# Side-chain swaps in an antibody Fv against a DUF952 protein

The starting design was a 222-residue antibody Fv, modelled against a DUF952 domain-containing protein from Bacteroidota.

Target sequence: MDKNIIFHITTAKDWQNALKKGRYSAASLDSEGFIHSSTAEQVTDTANRFFSGQKDLVLLCIDASAIRAPLKYEAPLNHHHANPKETGLYPHIYGVIHLDEVVEVLNFPHDEDELFRLDNIKGITKHL

Starting design: VH: EVQLQQSGPELVKPGASVKMSCKASGYTFTEFSMHWVKQKPGQGLEWIGYIDPEDGYTKYNEKFKGKATLTSDKSSSTAYMELSSLTSEDSAVYYCARGGTLDYWGQGTLVTVSA VL: DIVMTQSPATLSVTPGDRVSLSCRASQSILGFLHWYRQKSHESPRLLIKYADERDSGIPSRFSGSGSGSDFTLSINSVEPEDVGVYYCQNAVLSPTTFGSGTKLEIK

Backbone model:
Amino acid sequence: MDKNIIFHITTAKDWQNALKKGRYSAASLDSEGFIHSSTAEQVTDTANRFFSGQKDLVLLCIDASAIRAPLKYEAPLNHHHANPKETGLYPHIYGVIHLDEVVEVLNFPHDEDELFRLDNIKGITKHL
Amino acid sequence: EVQLQQSGPELVKPGASVKMSCKASGYTFTEFSMHWVKQKPGQGLEWIGYIDPEDGYTKYNEKFKGKATLTSDKSSSTAYMELSSLTSEDSAVYYCARGGTLDYWGQGTLVTVSA
Amino acid sequence: DIVMTQSPATLSVTPGDRVSLSCRASQSILGFLHWYRQKSHESPRLLIKYADERDSGIPSRFSGSGSGSDFTLSINSVEPEDVGVYYCQNAVLSPTTFGSGTKLEIK
């Protein structure tokens, strides 16, 4: 079974809280039933659409083959508002993420234009 | 005030098992993971693993898989570690420490394995 | 596993000296590094969390700096009570790891 890395965007503070508790959860798990994640091809668009202007973001690099919760690739929940170029399925994690399922935590800075780009993420290449 | 009170010292023979406790007070037990750390006399700190008291999830340092077993009891706010198949290499002080920043440590449990 | 390398192994100083203790991670741990001091026959005590935040009750002579893979604990003016072993810890991922320690002694 091949290793697959999927990505979750969060804050350094949220990751600190996960380390405190021994598990990671996001608000979407309570409100939507799953934690949002992205493939490498999806992550910058997700960041620019939903995290524009936010600072102190980190990228959780998650081993999809190691996740204990159900992982489903599904269309966006609100697909009738979807970008016409957005036709892919997104990985949705139906449960908490355990700390050992995260293989790396990377800074996710935006550039001077407040845009997120993969090229700005030091250490990302080995996960692509 | 947060306190972690560990069980007393153990003198045991090779091949036996020992189970030690770490009773937490002064905070909500299930909101913090509990870590265990080994320190041989005159040596450094070695991380054993942690338990999430909320759901019982455990993660071990590979070195301690099969040696240490972590459990907890929500109703008594107590974490436990059992060490099995003891050898002289297991003679050490064992600490529990509250997760996140390891901001509170128990006083340690001395285990001495003697033939 | 992330390897934490501390230097020097032993540091002998006179009270009032300014000292710096080094901790290097084998890969980036961002700012997720903690420092502990262990006095003889005591449990470790958290000094600095997240590279540069003093824990409650820690004297201002202690400070931390660094990010990524290179970190420093500084003691502005060493006091006799500061004798002990200082450990750094990678806290970015599980499994977590400790450095081998720096022993601080008074001459």

Every structure and binding outcome described here came from computational prediction, not measurement. Residues are numbered sequentially along each chain, and binder residues are marked heavy or light.

Heavy Phe32, Ser33 and Gly100 sat against a target helix at Leu19 and Lys20. In CDR-H2, heavy Asp52 and Lys59 formed salt bridges with target Arg23 and Asp100, respectively. Light Phe32 lay on target Trp15, Gln16 and Leu19, while light Leu30, Val92 and Leu93 covered the target stretch from Val102 to Asn107. Each round applied one or more swaps to the best design so far, the incumbent.

## Round 1: heavy Y57H

Predicted affinity for the target increased following heavy Y57H, with the starting design as reference. The tyrosine had packed against target Arg68 and His98 and hydrogen-bonded to Arg68 and Asp100. Histidine kept all of this except the bond to Arg68. Its smaller ring may have suited this polar patch, though no added contact explained the gain. The swap was carried forward.

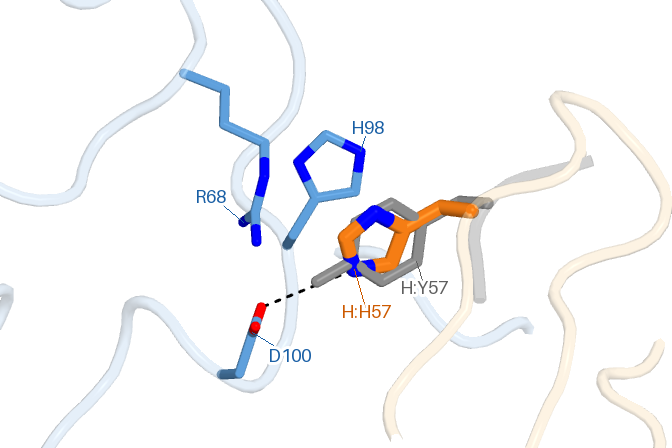
Heavy Y57H, with the old side chain in gray, the new one in orange, and target Arg68, His98 and Asp100 in blue. Here and below, any dashes link polar atoms that lie close in one sampled model; only those that persist from model to model count as bonds in the text.

## Round 2: heavy S33R + G100S

With heavy S33R + G100S, the modelled complex seemed far more loosely bound than the incumbent. Heavy Ser33 and Gly100 had hydrogen-bonded to the backbone of target Lys20 and Leu19, respectively, but the variant could not be placed reliably. Arginine may have been too bulky where the backbones met, although neither swap was tested alone. Both were dropped.

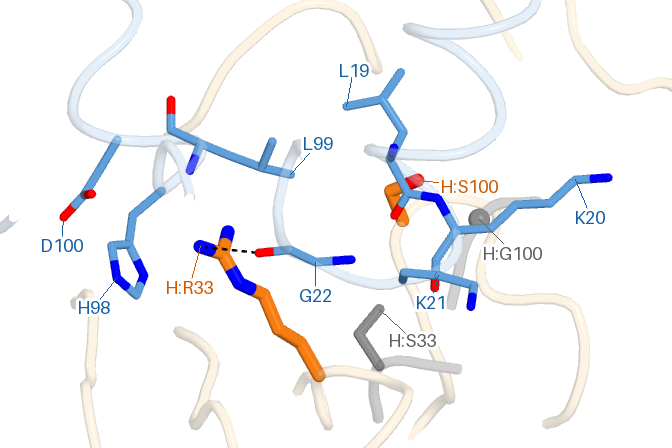
Heavy S33R + G100S, with target Leu19 to Gly22 and His98 to Asp100.

## Round 3: heavy E31P + D52N

The heavy E31P + D52N variant was predicted to bind far less tightly than the incumbent. Heavy Glu31 had only grazed target Lys20 and Lys21, while heavy Asp52 had paired with target Arg23. No dependable binding arrangement emerged afterwards. Proline restricts the backbone and asparagine removes a charge, so either could have contributed. Neither was kept.

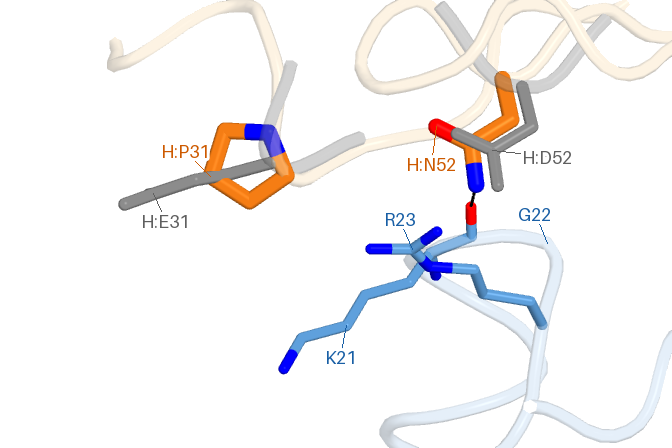
Heavy E31P + D52N, with target Lys21, Gly22 and Arg23.

## Round 4: light Y50P + L93G

With light Y50P + L93G, the binder's computed hold on the target was essentially unchanged. Proline rested against target Gln16, as the tyrosine had. Glycine gave up the leucine's packing on target Val102, Val103 and Glu104, merely brushing Val102. Heavy Ser33 lost its bonds to target Lys20, but heavy Glu31 and Tyr50 gained bonds to target Arg23 and Asp100, perhaps compensating. The incumbent stayed.

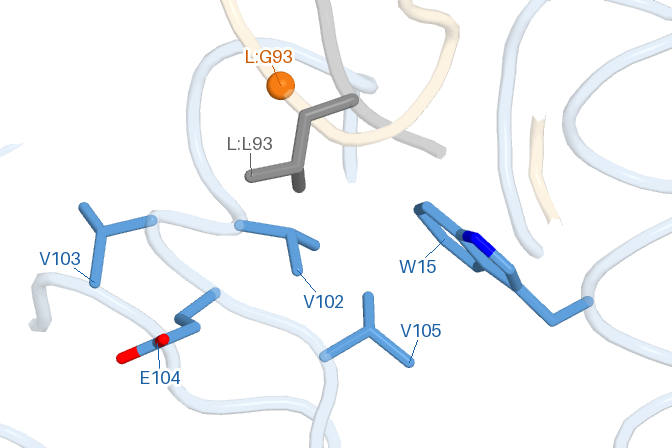
Light L93G, with target Trp15 and Val102 to Val105.

## Round 5: heavy G100L

Introducing heavy G100L left predicted affinity about level with the incumbent's. Leucine preserved the glycine's backbone hydrogen bond to target Leu19 and added packing against that residue, while heavy Tyr50 gained a bond to target Asp100. There was evidently room for a hydrophobic side chain, but it brought no clear benefit, and the incumbent stood.

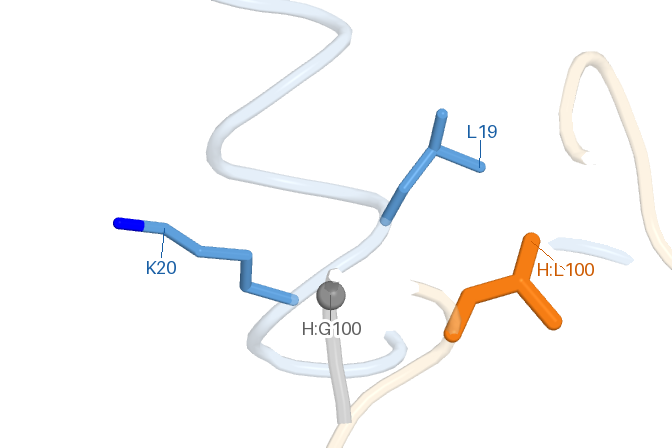
Heavy G100L, with target Leu19 and Lys20.

## Round 6: heavy K59P + light L30N

For heavy K59P + light L30N, the binding prediction was near parity with the incumbent. Heavy Lys59 by then only packed against target Asp100, and proline did likewise. Light Asn30 exchanged the leucine's packing on target Val105 and Asn107 for a hydrogen bond to the Val105 backbone, plausibly an even trade. Light Ser94 also settled against target Leu99. Neither swap was retained.

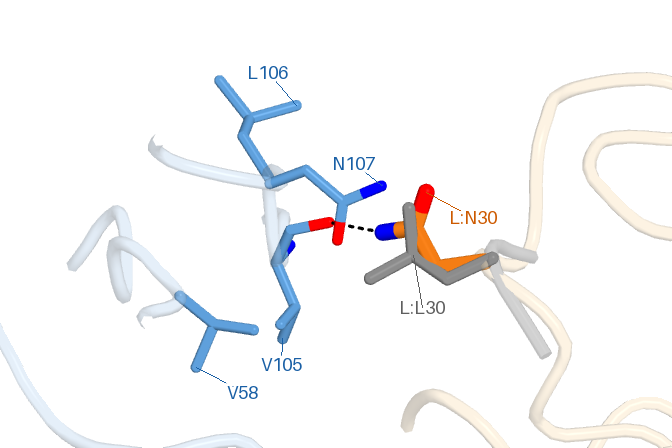
Light L30N, with target Val58, Val105, Leu106 and Asn107.

## Round 7: light Y50G

Relative to the incumbent, predicted affinity decreased sharply following light Y50G. Glycine scarcely reached target Gln16, which both tyrosine and proline had covered, suggesting that a side chain was needed there. Heavy-chain contacts shifted too, with Ser33 losing its bonds to target Lys20, although that loss had been tolerated in round 4. The swap was discarded.

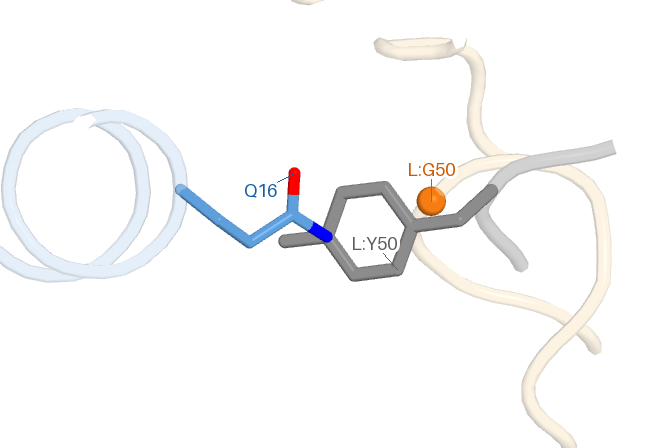
Light Y50G, with target Gln16.

## Round 8: heavy T30E + light V92I

With heavy T30E + light V92I, the modelled complex seemed about as tightly bound as the incumbent. Heavy Thr30 had skimmed target Arg23, and glutamate found no lasting partner. Light Ile92 kept the valine's backbone hydrogen bond to target Trp15 and its packing on Val105, as befits a conservative hydrophobic swap. Light Leu93 also reached target Val105. The incumbent remained.

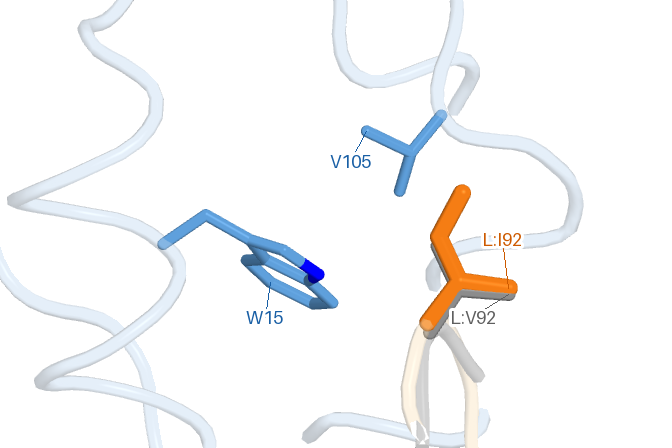
Light V92I, with target Trp15 and Val105.

## Round 9: heavy Y50V

Taken alone, heavy Y50V gave a variant expected to bind about as tightly as the incumbent. The tyrosine had hydrogen-bonded to the backbone of target Gly22 and packed against Gly22 and Leu99, whereas valine hardly met Leu99. Heavy His57 also lost its bond to target Asp100. New contacts, including a bond from heavy Ser33 to the target Leu19 backbone, may have offset these losses. The swap was not kept.

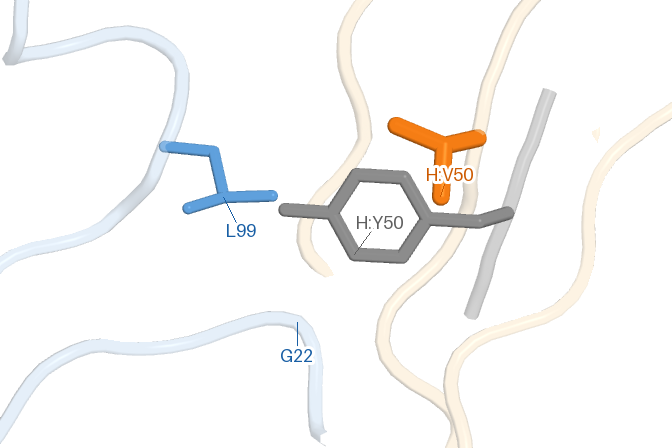
Heavy Y50V, with target Gly22 and Leu99.

## Round 10: heavy S33A + light V92I

With heavy S33A + light V92I, the predicted hold on the target tightened relative to the incumbent. Alanine lost the serine's side-chain hydrogen bond, but its backbone bonded to target Lys21 as well as Lys20. Light Ile92 reproduced the valine's contacts with target Trp15 and Val105. A small side chain without a hydroxyl may have let the backbones pair better, though S33A was never isolated. Both swaps were carried forward.

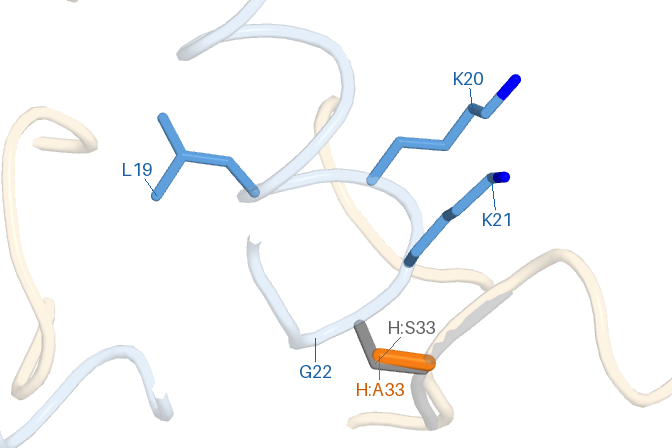
Heavy S33A, with target Leu19, Lys20, Lys21 and Gly22.

## Round 11: heavy E31W + G100L

Introducing heavy E31W + G100L into the incumbent greatly decreased its predicted affinity. Heavy Glu31 had by then formed a salt bridge with target Lys21, and tryptophan made only glancing contact with target Lys20, Lys21 and Arg23. Heavy Leu100 again kept the backbone bond and added packing at target Leu19. Since G100L alone had been neutral on an earlier incumbent, replacing the charge with a bulky ring was the likelier cause. The pair was dropped.

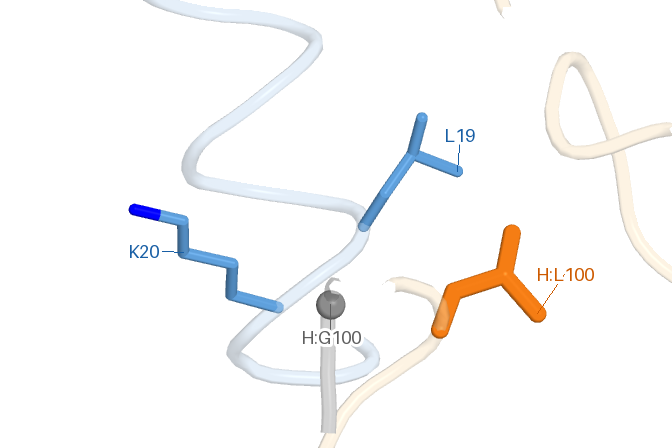
Heavy G100L, with target Leu19 and Lys20.

## Round 12: heavy G100L + light S94V

For heavy G100L + light S94V, the binding prediction was a gain over the incumbent. Light Ser94 had made only faint contact with target Leu99, whereas valine packed against Leu99 and Asp100. Heavy Leu100 added its packing on target Leu19, and heavy Asp55 gained a hydrogen bond to target His98. Covering the two target leucines plausibly helped, but whether the valine would have sufficed alone was untested. Both swaps joined the incumbent.

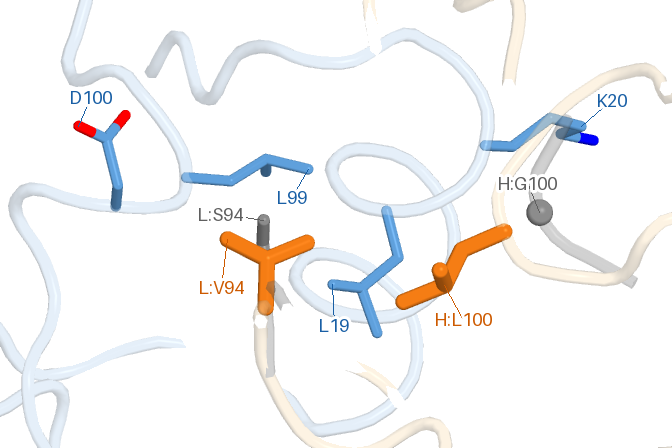
Heavy G100L + light S94V, with target Leu19, Lys20, Leu99 and Asp100.

## Round 13: light Y50H

Predicted affinity was maintained near the incumbent's level following light Y50H. Histidine lay against target Gln16 just as tyrosine had, suggesting that this contact needed neither the larger ring nor its hydroxyl. The incumbent kept its tyrosine.

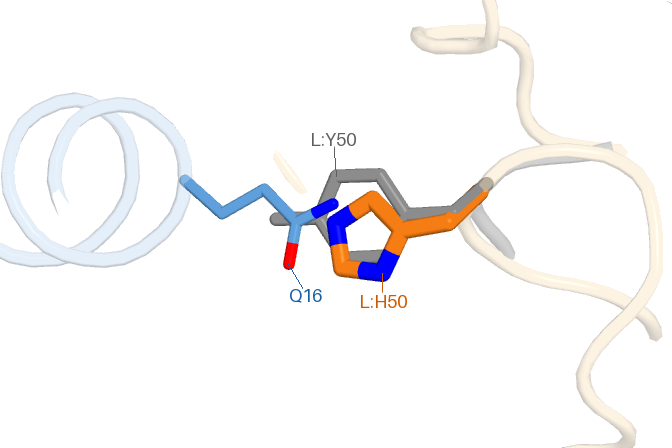
Light Y50H, with target Gln16.

## Round 14: light Y50D

With light Y50D, the computed complex seemed about as tightly bound as the incumbent. Aspartate took over the packing on target Gln16, so an aromatic ring appeared unnecessary. Heavy Ala33 lost its bond to target Lys20 and heavy Glu54 its packing on target Arg23, while heavy Glu31 and Phe32 gained packing on target Lys21. The swap was not adopted.

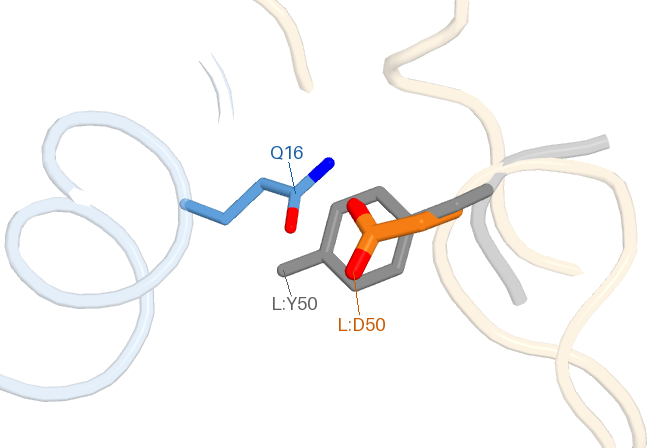
Light Y50D, with target Gln16.

## Round 15: heavy T30E + D52S

The heavy T30E + D52S variant was expected to bind about as tightly as the incumbent. Heavy Glu30 lost the backbone hydrogen bond that threonine had by then made to target Arg23. Heavy Ser52 gave up the salt bridge to the same arginine and only grazed the target. Heavy Glu54 formed a salt bridge to it instead, so a neighbouring acid may have covered the loss. The incumbent stayed.

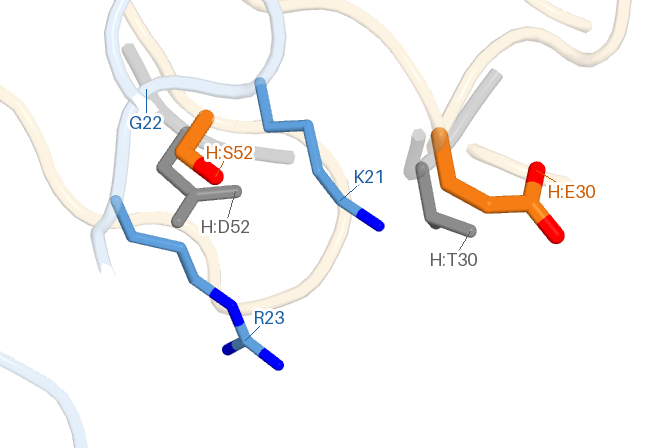
Heavy T30E + D52S, with target Lys21, Gly22 and Arg23.

## The final design

The best design came from round 12 and carried heavy S33A + Y57H + G100L and light V92I + S94V. It was predicted to bind far better than the starting design, with a confidently modelled interface.

Final design: VH: EVQLQQSGPELVKPGASVKMSCKASGYTFTEFAMHWVKQKPGQGLEWIGYIDPEDGHTKYNEKFKGKATLTSDKSSSTAYMELSSLTSEDSAVYYCARGLTLDYWGQGTLVTVSA VL: DIVMTQSPATLSVTPGDRVSLSCRASQSILGFLHWYRQKSHESPRLLIKYADERDSGIPSRFSGSGSGSDFTLSINSVEPEDVGVYYCQNAILVPTTFGSGTKLEIK

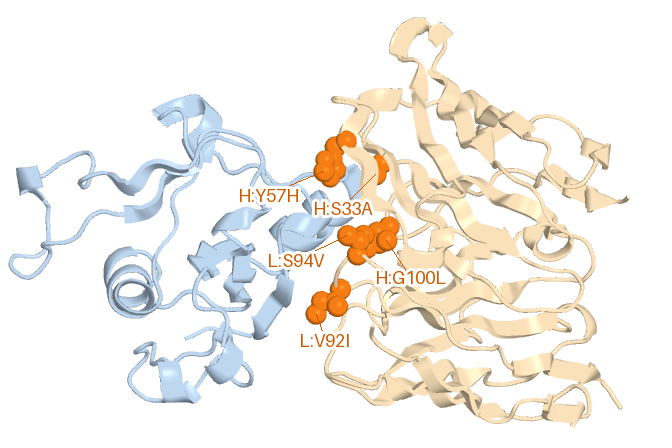
The whole final complex, with the target in pale blue, the binder in pale orange and the side chains that differ from the start as orange spheres.

## What the predictions favored

At target Leu19 to Lys21, the predictions favored backbone hydrogen bonds from heavy positions 33 and 100, with a small alanine at the first and room for leucine at the second. They also favored acids facing the nearby basic residues: heavy Glu31 for target Lys21, and heavy Asp52 or Glu54 for target Arg23. Histidine was preferred to tyrosine at heavy 57, beside target Arg68, His98 and Asp100, the only gain traced to a single swap.

In the light chain, the favored design set Phe32 against the target helix, with hydrophobic Ile92 on target Val105 and Val94 on target Leu99. Light position 50 appeared to need a side chain that reached target Gln16, with little preference among those tried. Heavy 30, 50 and 59 and light 30 and 93 tolerated the replacements tested.

The predictions argued most directly against glycine at light 50. They also disfavored heavy S33R + G100S, E31P + D52N and E31W + G100L. Although those swaps came in pairs, they suggested avoiding bulk at heavy 33 and keeping the acid at heavy 31.